Minibinder variants against an HNH endonuclease

The target was an HNH endonuclease: MAAPRKHIRILKTKEIEGMDMLWKTGTATREQMEREYNIKGDRLKKLCHSGYLEERTGKIVLGEKGIEKFKKEGKEYQYKTGINNAKHDIRLSEKYISLPKETRETWKTEKQLHSEAQKNPKYDDFKKRIVESHPQGKFQPTPDGAVYSEAHGGYIAIEVTTRNYKEIDIQQKQEFAKTFLSGYEQL

The starting binder was: VKIKLEAENEAIVRGFRRFVERLAAELAEDDDPDDDIVVLLDEDATQADLADVEAELRRRLRR

The predicted pose of the binder on its target:
């Protein structure tokens, strides 16, 4: 008989907002979760033991129970995080936290941007341009996310680059934003 | 304080919903959004779970 998980029946709205950030950006540090969402200490441990959050090598991700909750509520397009993406995701989370809450609500994940672009009449010509300019490269043109900007009158891409990013990879993301969005912000 | 109830089994929570609605109306005068909460009663919630939640909510009211 397995030891029972702790069940949590009451969540603060701010804790759900922190889970929502993780759905959108993948990974955060303990410090980000504490600073923005007041998730710390024993409460963080409870949220992890319950399955709402998960701690991996000192980093916080959305746990299976948190994923189930959002799927039951009809959320789509969970941001895909990988094993070695924590540094990238943490920078994306810091950008997310820097935004007003109203702007965060407009956030589109990479998956949503990809899905919407595939339905756009410009997509076939866009893909052709990228493939022709990168004949041996990977086709990875979708930015990490996007938010609505009143100043731009439309969505702007948000892209985190790491020191391993090649200029040609960045150019694909910029071309995506030029084609389908209203701006581009590189972090 | 705003209180939202998310429940998957209406039969077990029917009377409890009225309690939450009364408590939410009373707590609306304490308008601190940092204390806003969601009560979660999924399909495996029991009467013991309801009692525990009720006790916790009553403690918050005395605050």
């Amino acid at each position: 008989m397995a030891a029972p998980r702790k069940h949590i029946r009451i969540l603060k709205t701010k804790e759900i907002e922190g889970m929502d950030m993780l759905w959108k950006t993948g990974t955060a540090t303990r410090e980000q979760m504490e600073r923005e969402y007041n998730i710390k200490g024993d409460r963080l441990k409870k949220l992890c033991h319950s399955g709402y959050l998960e701690e991996r090598t000192g980093k916080i991700v959305l746990g299976e129970k948190g994923i189930e909750k959002f799927k039951k509520e009809g959320k789509e397009y969970q941001y895909k995080t990988g094993i070695n993406n924590a540094k990238h995701d943490i920078r994306l989370s810091e950008k997310y936290i820097s935004l007003p809450k109203e702007t965060r609500e407009t956030w589109k994940t990479e998956k949503q941007l990809h899905s919407e672009a595939q339905k756009n009449p410009k997509y076939d010509d866009f893909k052709k341009r990228i493939v022709e300019s990168h004949p041996q490269g990977k086709f990875q043109p979708t930015p990490d996310g996007a938010v609505y900007s009143e100043a731009h009158g439309g969505y702007i891409a948000i892209e985190v680059t790491t020191r391993n990013y090649k200029e040609i990879d960045i150019q694909q993301k910029q071309e995506f934003a030029k084609t389908f969005l209203s701006g581009y912000e590189q972090l | 304080v705003k209180i939202k109830l998310e429940a998957e089994n209406e039969a077990i929570v029917r009377g409890f919903r009225r309690f939450v609605e009364r408590l939410a109306a009373e707590l609306a005068e304490d308008d601190d959004p940092d204390d806003d909460i969601v009560v979660l009663l999924d399909e495996d919630a029991t009467q013991a779970d309801l009692a525990d939640v009720e006790a916790e909510l009553r403690r918050r009211l005395r605050r």

All structures and binding effects described here were inferred by computation, and none was measured.

The first candidate, V53T, ranked worse than the starting design. Val53, in the binder's second helix, had rested against target Arg9 and Ile10, and the threonine variant could not be placed reliably. Threonine is similar in size but carries a hydroxyl, which may have been unfavorable in this sequence background.

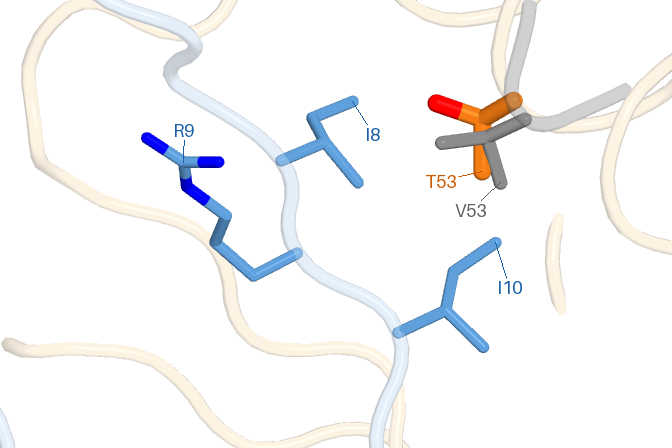
V53T beside target Ile8, Arg9 and Ile10, with the old side chain in gray, the new in orange and target residues in blue. The close-ups each come from a single predicted structure, whose polar contacts are dashed; the discussion ignores those that don't recur across predictions.

E6Q scored about level with the starting design, which remained the incumbent. Glu6, in the binder's first strand, had formed a salt bridge with target Lys69 while lying near the like-charged target Glu73. Glutamine only grazed them, and binder Leu40 gained contact with Lys69. Losing an attraction and a repulsion together may have evened out.

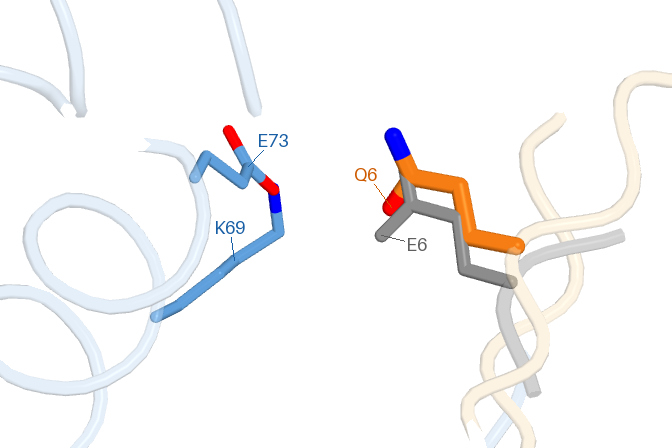
E6Q with target Lys69 and Glu73.

I37L was predicted to improve binding and became the incumbent. In the binder's second strand, both isoleucine and leucine lay against target Ile10 and Lys12, and binder Leu40 gained contact with target Lys69. Leucine's different branching may fit better against Ile10 and the hydrocarbon stem of Lys12.

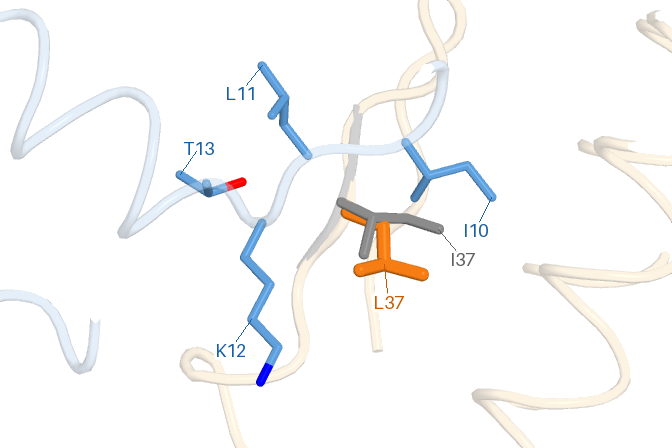
I37L with target Ile10, Leu11, Lys12 and Thr13.

I12K scored above the incumbent and was carried forward. This position in the binder's first helix had no lasting contact with the target before or after, so the contacts did not explain the gain.

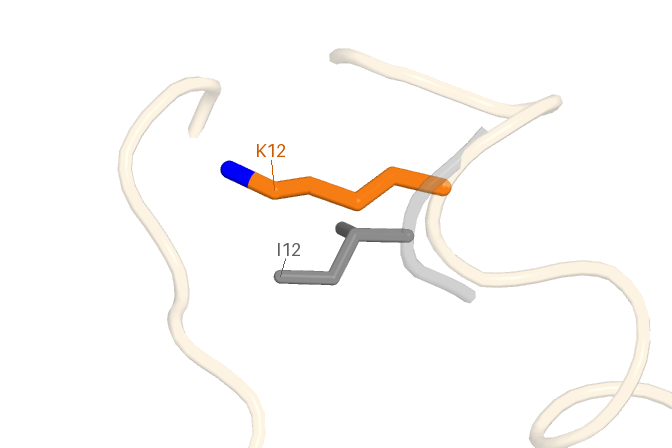
I12K, with no target residue near enough to show.

With E56Y, the modelled interface deteriorated sharply, and the mutation was dropped. Tyrosine still met target Ile10 from the second helix, as Glu56 had, but binder Leu57 and Arg60 lost their contact with that residue. Binder Leu40 also parted from target Lys69, while binder Asp42 gained a salt bridge to target Arg9. The bulky ring may have kept the rest of the helix from settling around Ile10.

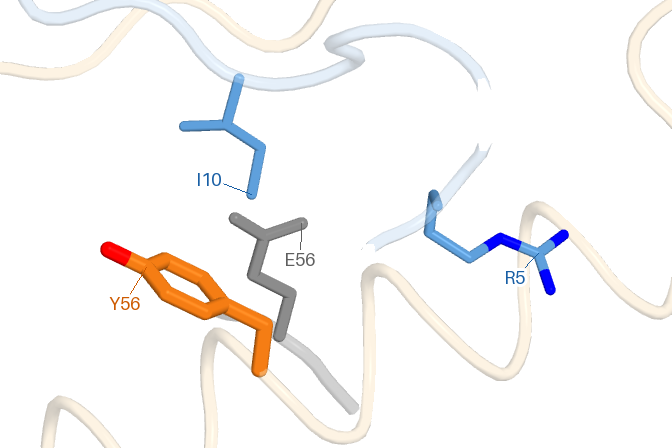
E56Y with target Arg5 and Ile10.

The candidate combining L37H, V38I, V39W and E56D ranked far worse and was discarded. In the incumbent, binder Leu37 had contacted target Ile10 and Lys12, and binder Val38 had paired its backbone with target Leu11 while touching Ile16. Binder Val39 had only brushed target Arg9 and Ile10, and binder Glu56 had leaned on Ile10. The variant had no dependable binding geometry. Changing consecutive strand residues may have disturbed the pairing, but no single mutation could be blamed.

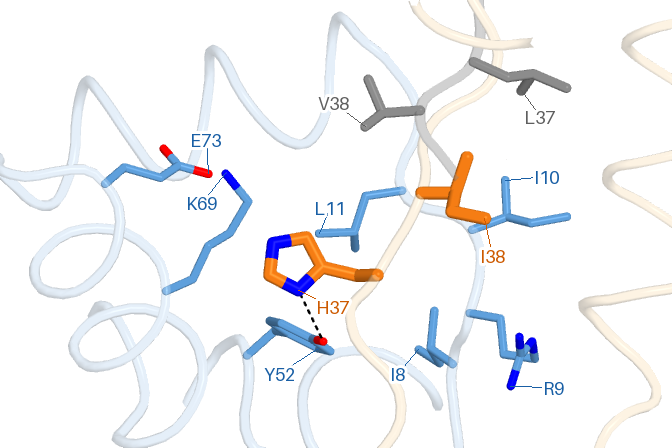
V38I and L37H with target residues including Ile10, Leu11, Tyr52 and Lys69.

L27H ranked better and joined the incumbent. Neither leucine nor histidine at this site in the binder's first helix engaged the target consistently, leaving the improvement without an explanation at the interface.

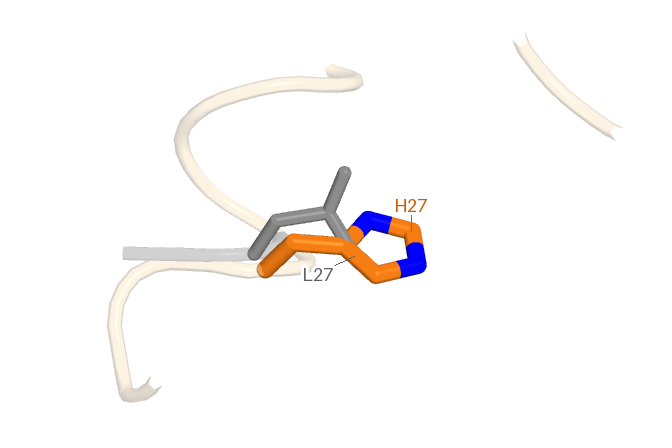
L27H, with no target residue within drawing distance.

Together, E8P, G15E, D35N and R58L left the ranking essentially unchanged and were not kept. Proline removed the salt bridge from binder loop residue Glu8 to target Lys72. The other sites, in the first helix, a loop and the second helix, made no persistent target contact in either form. The bridge may have been dispensable, or the other mutations may have offset its loss.

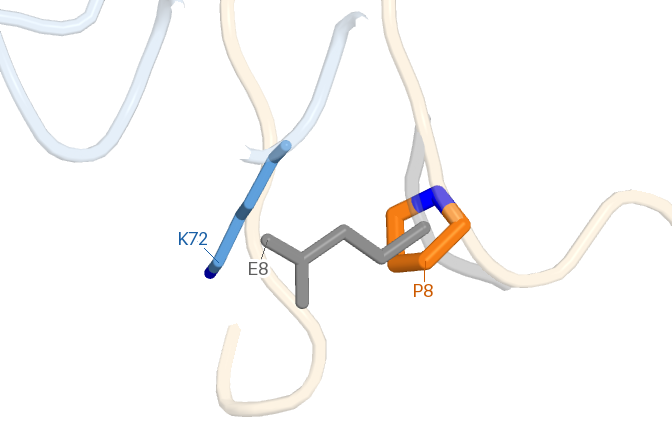
E8P with target Lys72.

L37K was predicted to impair binding severely, so leucine stayed. Binder Leu37 had nestled against target Ile10 and Lys12, whereas the lysine variant could not be positioned with confidence. A positive charge would plausibly be unwelcome between a hydrophobic side chain and another lysine.

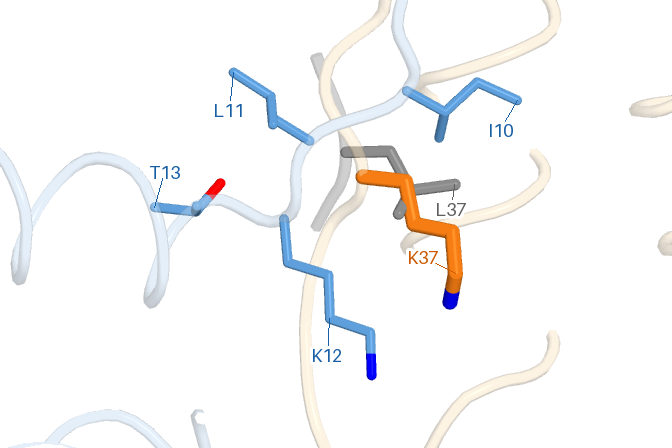
L37K with target Ile10, Leu11, Lys12 and Thr13.

A45V made no appreciable difference to the ranking and was set aside. Neither residue at this binder loop position held a contact with the target, although binder Leu40 lost its side-chain contact with target Arg9.

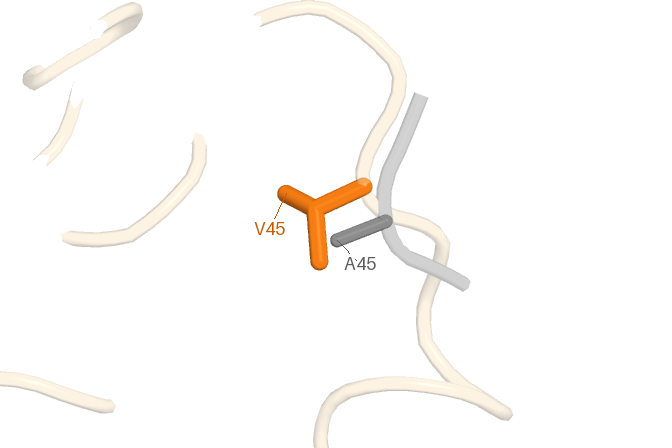
A45V, with no target residue close enough to appear.

D35N on its own scored about the same as the incumbent, which was retained. Neither aspartate nor asparagine in this binder loop contacted the target steadily, suggesting that the charge mattered little.

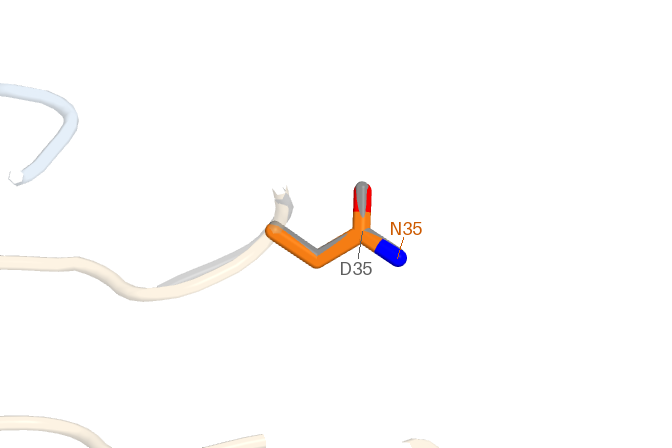
D35N, with no target residue in range to draw.

The combination of L41R, D42G, V53L and L57E scored far below the incumbent and was rejected. Binder Leu41 had skimmed target Arg9 from the second strand, and the adjoining loop residue Asp42 had no stable partner on the target. In the binder's second helix, Val53 had contacted target Arg9 and Ile10, and Leu57 had also met Ile10. No reliable complex emerged for the variant. A carboxylate beside Ile10 was one plausible cause, though its effect was not isolated.

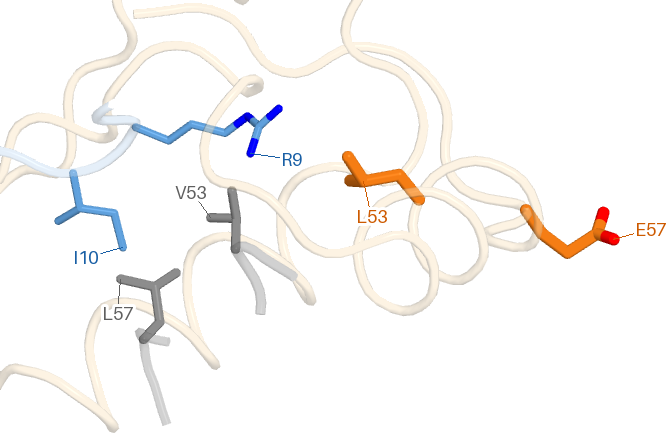
V53L and L57E, overlaid on the earlier design's pose, with target Arg9 and Ile10.

L40W ranked far worse and was not adopted. Leu40, in the binder's second strand, had made a backbone hydrogen bond with target Arg9 and side-chain contacts with Arg9, Leu11 and Lys69. Tryptophan kept the hydrogen bond but packed only against Lys69, while binder Glu8 gained packing with target Lys72. The indole was probably too large to sit well beside the target strand.

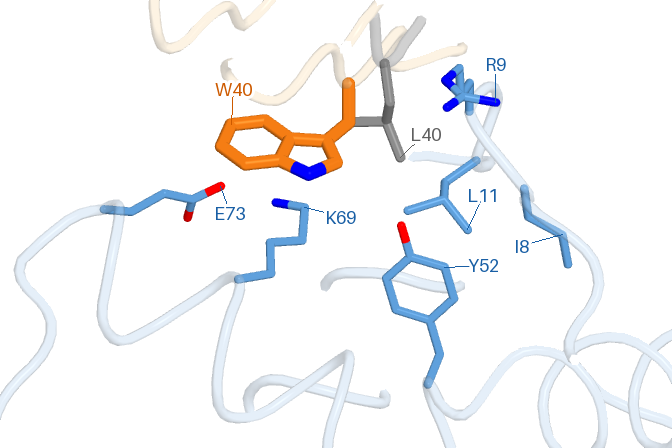
L40W with target residues including Arg9, Leu11, Tyr52 and Lys69.

V38L caused a large deterioration in the modelled interface, and valine was retained. Leucine preserved this strand position's backbone hydrogen bond to target Leu11 and its contact with Ile16. Elsewhere, binder Glu6 lost its salt bridge to target Lys69, while binder Asp36 gained a backbone hydrogen bond to target Thr13 and binder Asp42 a salt bridge to target Arg9. These changes did not clearly account for so large a drop. Valine's compact, beta-branched shape may suit the paired strand better.

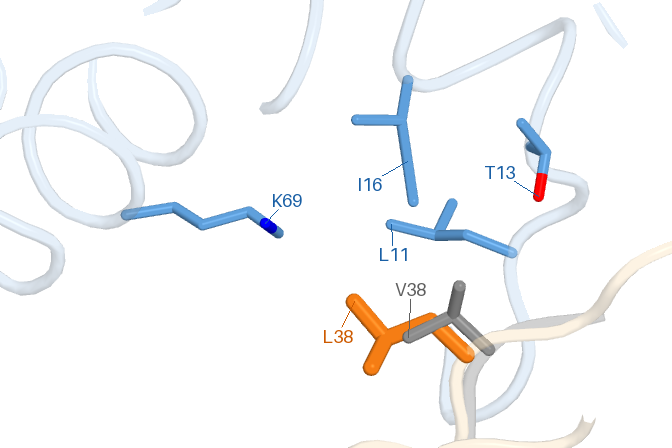
V38L with target Leu11, Thr13, Ile16 and Lys69.

The candidate carrying L40V, A45V, V53T and R60L ranked better and became the incumbent. Binder Val40 kept the backbone hydrogen bond to target Arg9 but gave up leucine's packing with Arg9, Leu11 and Lys69, and binder Val45 made no lasting contact. Binder Thr53 touched target Ile10 but no longer Arg9. Binder Leu60 met Ile10 as arginine had, without the like-charge proximity to the binder's own Arg43. Binder Glu8 and Leu41 gained packing against target Lys72 and Arg9, respectively. A more hydrophobic partner for Ile10 and less internal repulsion may have helped, but no mutation could be credited individually. V53T had ranked worse alone, so its effect either depended on context or was outweighed.

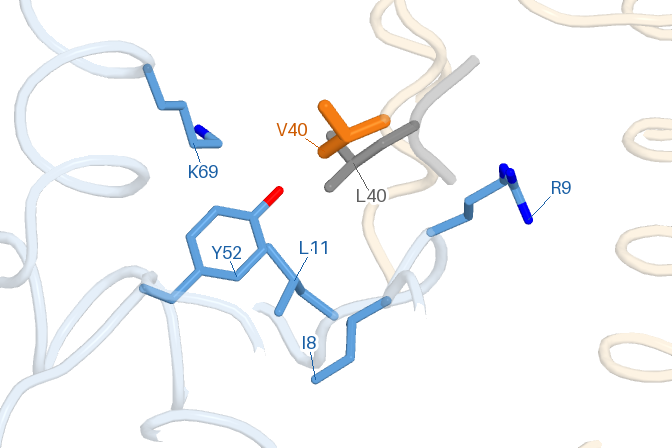
L40V with target Ile8, Arg9, Leu11, Tyr52 and Lys69.

That candidate was the best overall, carrying I12K, L27H, I37L, L40V, A45V, V53T and R60L. It ranked far better than the start and had a confidently predicted interface. Its sequence was: VKIKLEAENEAKVRGFRRFVERLAAEHAEDDDPDDDLVVVLDEDVTQADLADTEAELRRLLRR

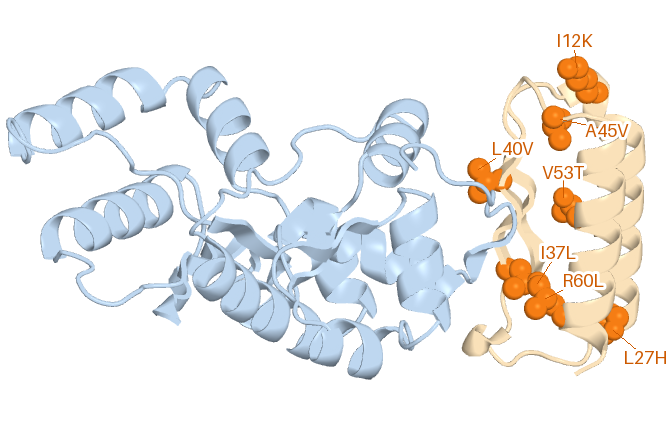
The final complex, with the target in pale blue, the binder in pale orange and side chains that differ from the start as orange spheres.

The predictions favored a binder that paired along the target's strand, with backbone hydrogen bonds from binder positions 36, 38 and 40 to target Thr13, Leu11 and Arg9. Modest aliphatic side chains suited this stretch: leucine at 37, valine at 38, and valine or leucine at 40. Target Ile10 was the center of the packing, surrounded by binder Leu37, Thr53, Glu56, Leu57 and Leu60. Around it, binder Glu6, Glu8, Asp34 and Asp49 formed salt bridges with target Lys69, Lys72, Lys14 and Arg9, although candidates lacking Glu6 or Glu8 ranked about level. Away from the interface, the predictions also preferred binder Lys12 and His27. They most clearly disfavored lysine at 37, leucine at 38, and large aromatic side chains at 40 and 56.